# Shaping a minibinder against an isochorismatase family protein

The site on this isochorismatase family protein from Actinomycetes posed a mixed chemical problem. Much of it consisted of small or nonpolar side chains, with exposed backbone and a few charges among them. A binder had to cover the greasy surface without leaving polar groups stripped of water and short of partners.

Target sequence: MFDRILDPTGLSVRPTNVAVAARRVPSLAGARVGLLNNTKRNAAQLLTELGDLLRDRYGAVVTIQRTKPHVAFPVDEPMLKEIAAVSDVVITGVGDCGSCSASAAADGIAFERAGIPAAVIVSDAFEVTARAMAGVHGDESFELLLTPHPVAVLNAEQVAERATELVADVANRVCELAR

Starting minibinder, 76 residues: GIKMKEVTLKTKDGRELKSMIYKADKAYAMFIIDDDSTFVLVSEDLTVSVEDDGKFYDVELTEESRKELEKVIKEL

Backbone model:
Amino acid sequence: MFDRILDPTGLSVRPTNVAVAARRVPSLAGARVGLLNNTKRNAAQLLTELGDLLRDRYGAVVTIQRTKPHVAFPVDEPMLKEIAAVSDVVITGVGDCGSCSASAAADGIAFERAGIPAAVIVSDAFEVTARAMAGVHGDESFELLLTPHPVAVLNAEQVAERATELVADVANRVCELAR
Amino acid sequence: GIKMKEVTLKTKDGRELKSMIYKADKAYAMFIIDDDSTFVLVSEDLTVSVEDDGKFYDVELTEESRKELEKVIKEL
């Protein structure tokens, strides 16, 4: 199935799983937002800031935030189900290293397969690793939200500015009418 | 929750990769225990590709380590 190495520009394989994308929400007004923190430095603040902006600008409601026990592991099924039960959309990240960007992509795909639109935030230096994991899951074209690398060294004001720069892209990813 | 195994792999150029490995859909993911930011991908044909600064390169395992990897993967 795979050749000897994953091509950084895409995969040449024919995976057995077909890409599954959840239906985008028609509006963010009253939409329930789940936040999945992968423990990377500044991820908690960035996600919280994005949730606040979705609330203040789009009328959404943050209903749950959860933290993975380890940055490199994909979200386990109990935590995925817990978040999905109370969320219409999910924001997850931040992929600011090789393993964390890969697991963030896997997390986003897992939520989409569970019927929940997912915005996955990855720093641009690690797009290739995130895309490689997406390809392993049969979704090489999975949409990632890219932000300049690194996020981990930003101070609190810079993280808030980053959230402001990202929130429209987050809305556009998870919402049908947020153009 | 996720089924993981510890495996230590030696490369032909003398590196030791003390790692945790788990199964994804069509491949296996690894991270190095003392450096969990580094992504390692193990393809279905057992090619081991290590990420460095967002790029992948293949590593060659010793024969002993290739056999150990095959054994561990059967348990995942």

Nothing here was measured: the structures were predicted, and each outcome came from comparing computed interfaces. Each variant was built on the best design so far, the incumbent, and judged against it.

## The aromatic face and its neighbours

The first variant was I2E/Y22F. Binder Ile2 and Tyr22 both rested against target Pro74, and the tyrosine also hydrogen-bonded to the backbone of target Ala72. The pair was disfavored by the calculation. Glu2 found no lasting partner, while Phe22 lost the hydrogen bond and lay against target Pro74 and Met133 in a shifted pose. Either the missing hydroxyl or the exchange of a nonpolar contact for a charge could have been responsible.

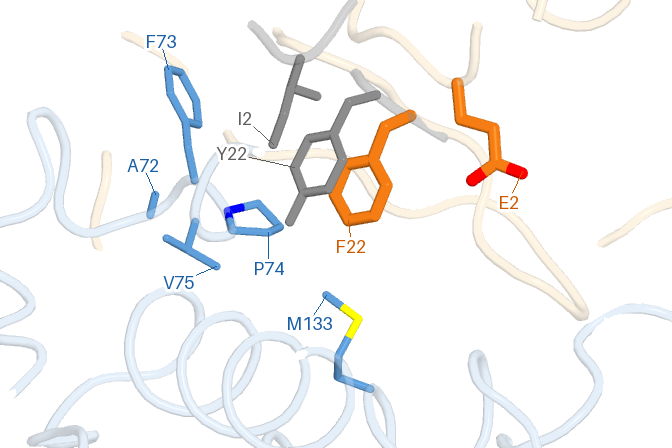
I2E/Y22F, with old side chains in gray, new ones in orange and target residues, including Ala72, Pro74 and Met133, in blue. In every panel, a dashed line is a polar contact in that particular model; the text goes by what most predictions agree on, which may be fewer bonds.

F56E replaced a binder ring that covered target Val128, Thr129 and Ala132. A large predicted loss followed, and the binder could no longer be placed reliably. This stretch of helix offered mostly methyl groups, so a carboxylate probably paid for shedding water with little in return.

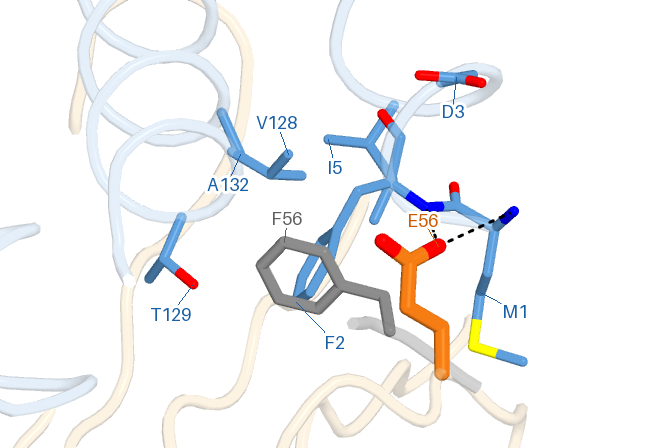
F56E beside target Val128, Thr129 and Ala132.

F39Q/E51D changed binder Phe39, which lay across target Gly98, Ser99, Ala102 and Met133, and binder Glu51, which touched target Gly98 and Thr129. The calculation strongly disfavored it and gave no dependable binding arrangement. Small target residues leave room for a broad ring that a polar glutamine would probably replace poorly, although the shorter acid may also have contributed.

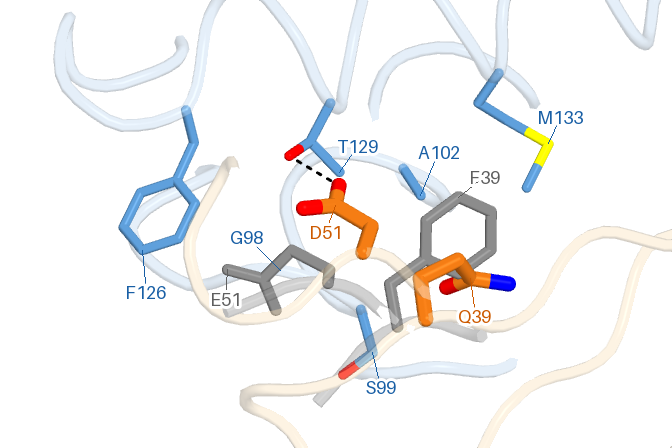
F39Q/E51D with target Gly98, Ser99, Ala102, Thr129 and Met133.

In Y22V/A27V, valines replaced the binder tyrosine that met target Ala72 and Pro74 and the alanine that touched target Val136. The predicted loss was large, leaving the complex too uncertain to read contacts from. Valine may have been too short at position 22, too bulky for the loop at position 27, or both.

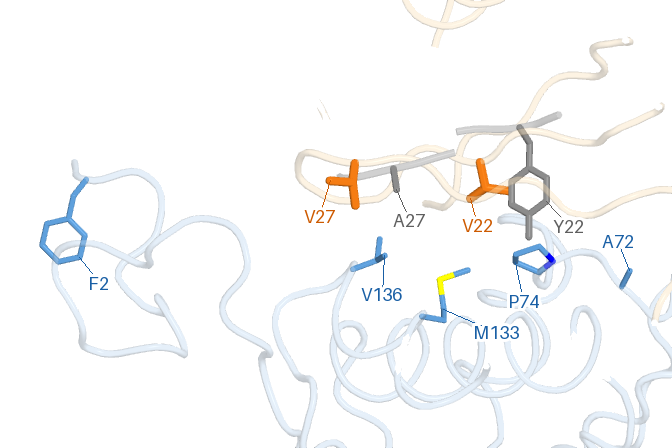
Y22V/A27V near target Ala72, Pro74, Met133 and Val136.

Next came G1H/L41W. Binder Gly1 only grazed target Asp76, and binder Leu41 contacted target Leu6. This variant was disfavored. His1 reached target Glu77 and Trp41 met target Val136, but the binder shifted, gaining contacts with target Met133 and His137 while its Ser37 lost backbone hydrogen bonds to target Gly98 and Ser99. The large indole may have forced a less suitable fit.

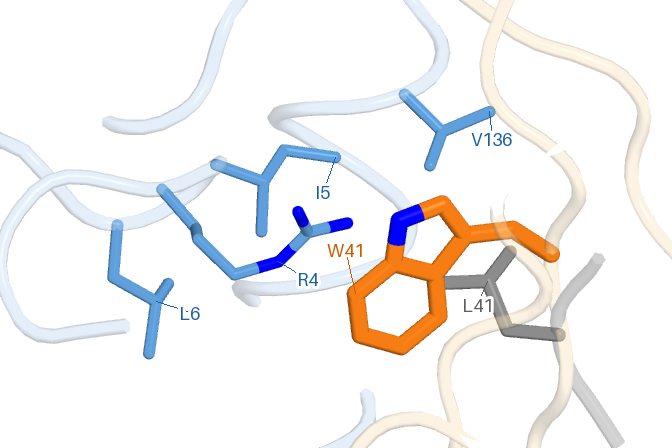
L41W with target Arg4, Ile5, Leu6 and Val136.

A24S/F39Y added a hydroxyl to each of two binder residues: Ala24, which brushed target Met133, Val136 and His137, and Phe39, on the patch around target Ala102. It was strongly disfavored, and no trustworthy pose emerged. A hydroxyl buried without a partner is costly, which could explain the result at either position.

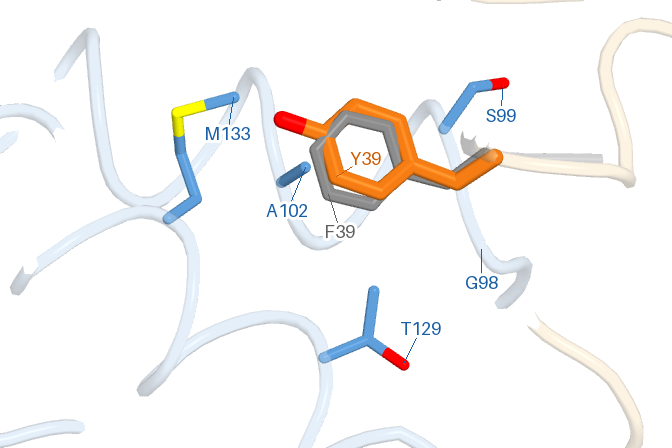
F39Y among target Gly98, Ser99, Ala102, Thr129 and Met133.

## The rim around target Val136

D25Q/E51Q neutralized two binder acids. Asp25 had formed a salt bridge with target Arg113 and leaned on target His137, while Glu51 sat against target Gly98 and Thr129. The result was a predicted loss. Gln25 hydrogen-bonded to Arg113 and made a backbone hydrogen bond with target Val136, while Gln51 kept only Thr129. Binder Ser37 again lost its backbone bonds. Giving up the charge pair was a plausible cause, though it was not tested alone.

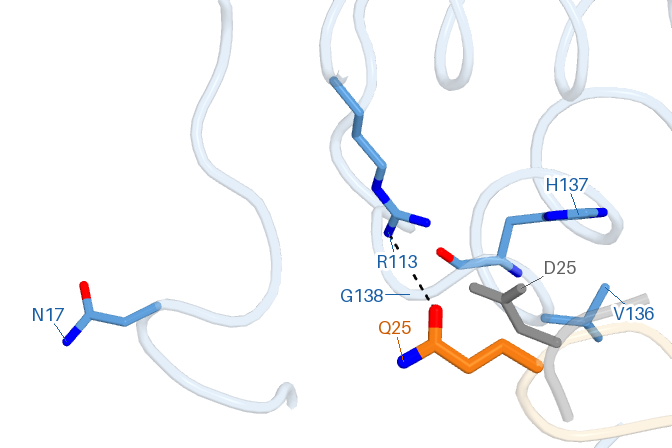
D25Q next to target Arg113, Val136 and His137.

S19G/K26N altered binder Ser19, a strand residue with no persistent target contact, and Lys26, which only skimmed target Val136. The calculation favored this variant, and it became the incumbent. Asn26 hydrogen-bonded to the backbone of target Gly135, packed against Val136 and paired with it backbone to backbone. Carbonyls at the end of a helix often lack partners, so a short amide donor probably suited this spot, although Gly19 could not be excluded as a contributor.

Elsewhere, binder Ala24, Ala29 and Phe31 picked up target His137, Met133 and Pro74, respectively. The backbone bonds of binder Ser37 disappeared here too, suggesting that they were dispensable.

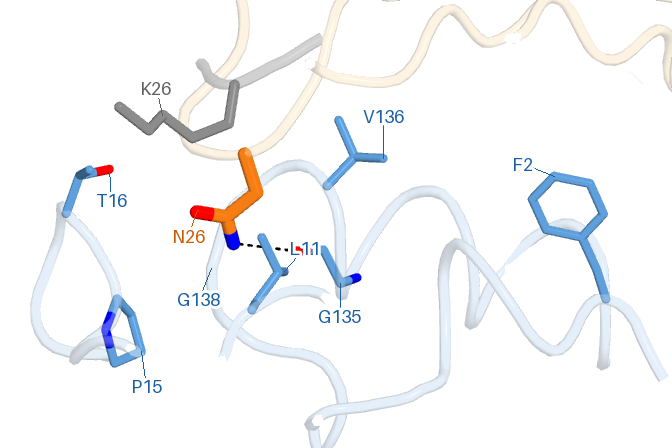
K26N with target Gly135, Val136 and Gly138.

A27G removed the binder methyl group that rested on target Val136. This brought a predicted gain and was carried forward. Gly27 itself hardly reached Val136, but binder Leu41 now packed against target Ala132. Glycine's small size and wider range of backbone angles may have let the loop relax and the neighbouring sheet settle onto the helix. That reading also fit the earlier loss with valine here, although that variant had changed binder Tyr22 as well.

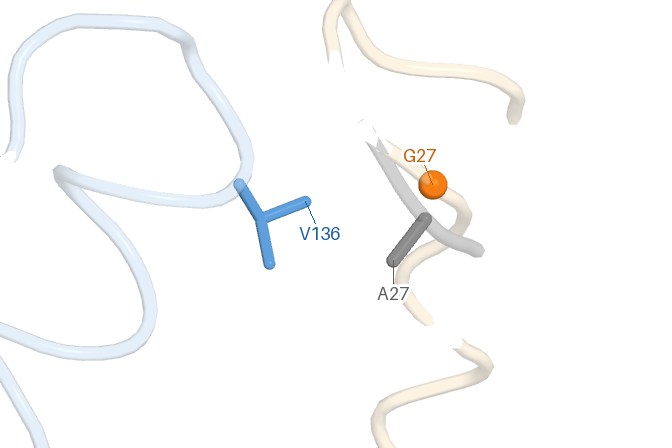
A27G beside target Val136.

## The surface along target Thr129

Y28Q/F39M exchanged binder Tyr28, in marginal contact with target Val136, and Phe39, which by then spanned target Gly98, Ser99, Ala102, Thr129 and Met133. The calculation returned a large loss and no reliable placement. Methionine is nonpolar, so the result hinted that the flat, rigid shape of phenylalanine mattered as well as its greasiness. Losing Tyr28 could also have disturbed the binder's own strand.

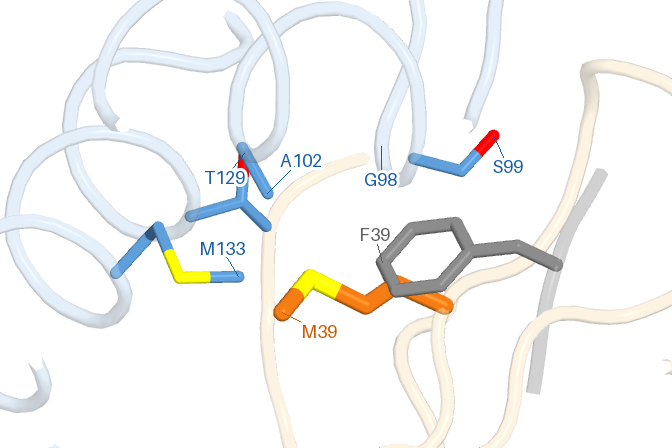
F39M facing target Gly98, Ser99, Ala102, Thr129 and Met133.

I33L/F56L put leucine in place of binder Ile33, which had no stable contact with the target, and Phe56, then lying on target Thr129 and Ala132. The variant was favored, and both replacements entered the incumbent. Leu33 lightly touched target Phe73, and Leu56 retained only Thr129. Binder Met4, Asp25 and Phe31 gained packing against target Phe73, Gly138 and Ala102, respectively, while binder Glu51 lost a hydrogen bond to Thr129.

The benefit may have come from better seating of the whole face, and neither leucine could be credited alone. Set beside F56E, the result suggested that position 56 needed nonpolar character more than an aromatic ring.

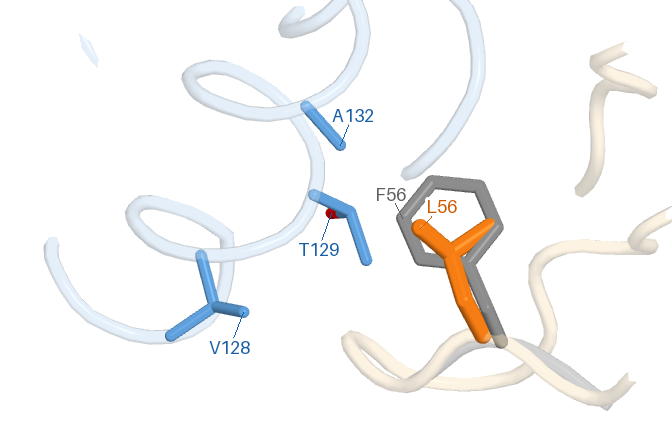
F56L alongside target Val128, Thr129 and Ala132.

## The loops facing target Ser99 and Gly135

N26F/D35V replaced binder Asn26, the hydrogen-bond partner of target Gly135, and binder Asp35, which just reached target Ser99. The calculation disfavored the combination. Phe26 kept the backbone bond with target Val136 and packed on it and Gly138, but had no donor for Gly135. Val35 made no steady contact. Binder Phe31 also left target Ala102, and backbone pairing with Ser99 passed from binder Asp36 to Ser37. The added packing apparently did not repay what was lost.

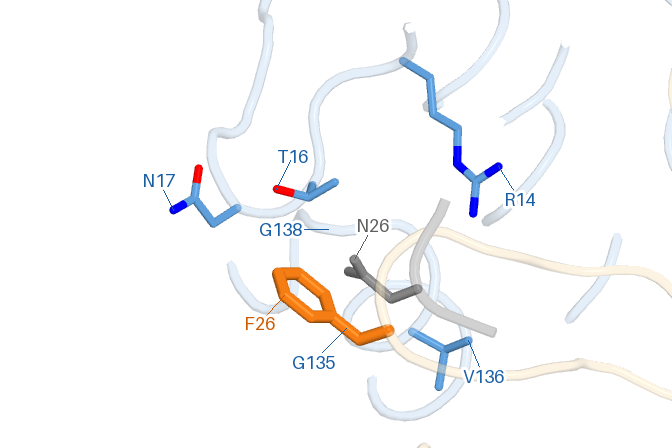
N26F near target Gly135, Val136 and Gly138.

D36I/E44D involved a well-connected binder residue and an uninvolved one. In the incumbent, Asp36 formed a salt bridge with target Lys40, touched target Val71 and Cys97, and bonded through its backbone to target Ser99, whereas Glu44 had no regular partner. The prediction was essentially unchanged, so the incumbent stayed. Ile36 met target His70 and kept a backbone hydrogen bond to Ser99, and Asp44 remained off the interface. Binder Ser37 regained target Cys97 and Gly98, perhaps offsetting the missing salt bridge and some lost packing by binder Phe31.

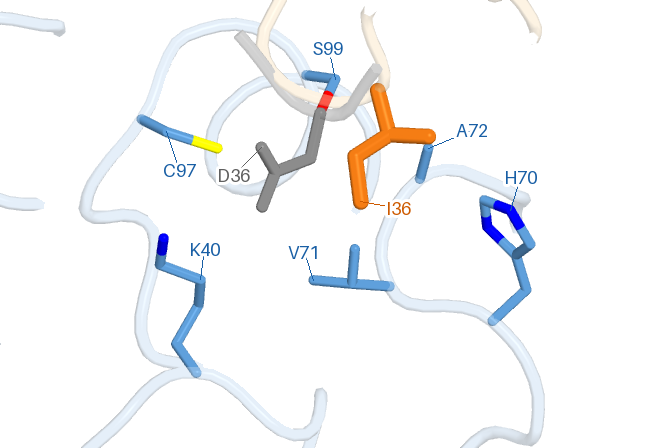
D36I with target Lys40, His70, Val71, Cys97 and Ser99.

D35M/D36S removed both acids from that binder loop, the one grazing target Ser99 and the one paired with target Lys40. Neither gain nor loss was predicted, and the variant was not kept. Met35 had no consistent contact and Ser36 scarcely met Ser99, but binder Ser37 recovered its backbone bonds to target Gly98 and Ser99. The loop seemed to have alternative ways of holding this segment, of about equal value.

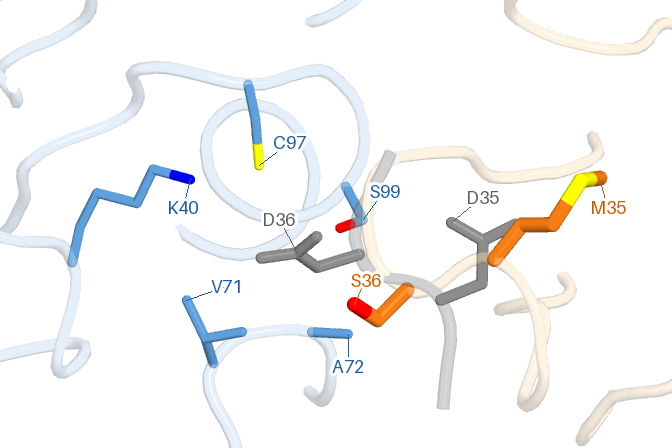
D35M/D36S by target Lys40, Val71, Cys97 and Ser99.

With N26S/Y28I, the binder exchanged the amide bonded to target Gly135 and the tyrosine at the edge of target Val136. A large predicted loss resulted. Ser26 held on to Val136 but hydrogen-bonded to target Asn17 in place of Gly135, and Ile28 made no lasting contact. Binder Asp25 and Phe31 lost target Gly138 and Ala102, respectively. Serine was perhaps too short to stand in for asparagine. However, both variants that replaced Tyr28 fared very poorly, so a structural role for that residue remained possible.

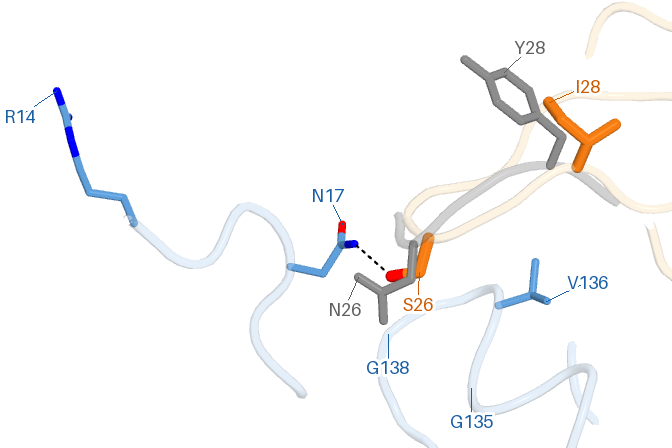
N26S/Y28I with target Asn17, Gly135 and Val136.

N26Q/D35T lengthened the binder amide that reached target Gly135 and replaced the aspartate that brushed target Ser99. It was disfavored by the calculation. Thr35 brushed Ser99 in the same way, and Gln26 preserved the contacts with target Val136, leaving the Gly135 hydrogen bond as the only evident casualty. The extra methylene probably put the amide out of position.

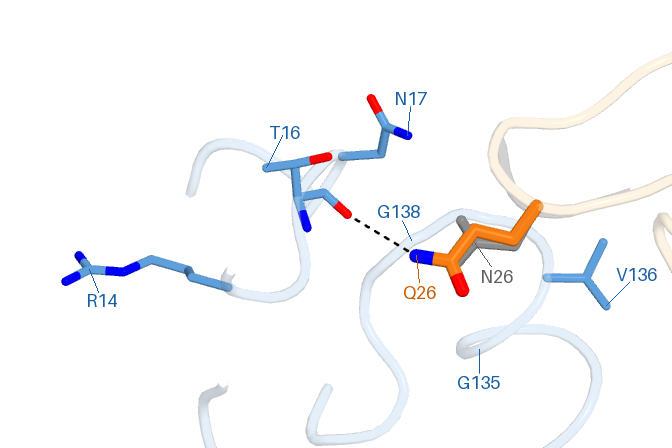
N26Q beside target Gly135, Val136 and Gly138.

N26D alone converted the binder amide that bonded to target Gly135 into a carboxylate of nearly the same shape. The outcome was a predicted loss. Asp26 retained target Val136 but not the Gly135 bond, and binder Asp25 and Phe31 again lost packing. A charged aspartate cannot donate a side-chain hydrogen bond and would tend to repel a backbone carbonyl, so this single replacement gave the clearest support for a donor at position 26.

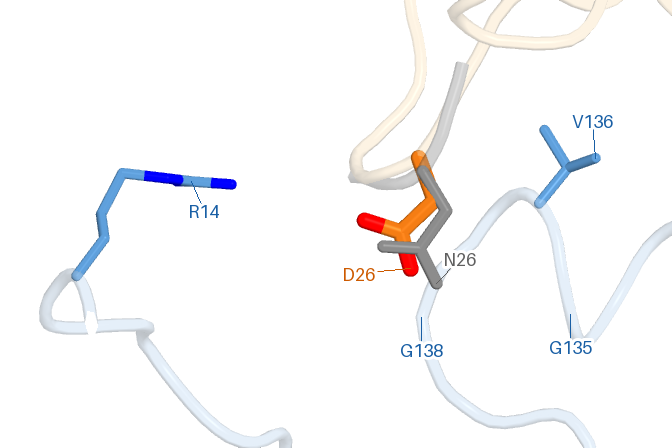
N26D with target Arg14, Gly135, Val136 and Gly138.

## The interface as a whole

The best design carried S19G/K26N/A27G/I33L/F56L. The calculation strongly favored it over the start and modelled its interface with confidence.

Final sequence: GIKMKEVTLKTKDGRELKGMIYKADNGYAMFILDDDSTFVLVSEDLTVSVEDDGKLYDVELTEESRKELEKVIKEL

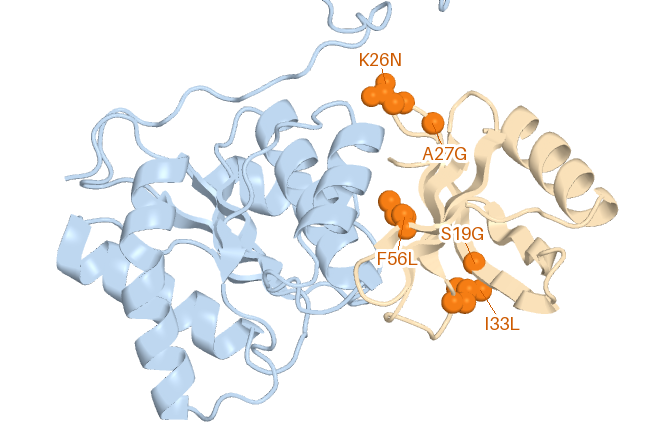
The whole final complex, with the target in pale blue, the binder in pale orange and side chains that differ from the start as orange spheres.

The predictions favored a nonpolar centre built on binder Phe31 and Phe39. Phe31, which was never varied, reached from target Ala72, Phe73 and Pro74 across to Ala102 and Met133, and Phe39 covered the patch from target Gly98 to Thr129. Binder Tyr22 flanked them, finally packing on target Pro74 and hydrogen-bonding to target His137. Every variant that replaced Phe39 or Tyr22 was disfavored, though each carried a second replacement. Along the target helix, leucines suited binder positions 41 and 56.

At the rim, the calculation preferred binder Asp25 opposite target Arg113, Asn26 as a short donor to the backbone of target Gly135, and glycine at position 27. Binder positions 35 and 36 were more permissive, even at the cost of a salt bridge. For predicted binding, the things to avoid were an acid at position 56, polar or flexible substitutes for Phe39, added bulk at positions 27 and 41, and side chains at position 26 that could not supply the hydrogen bond to target Gly135.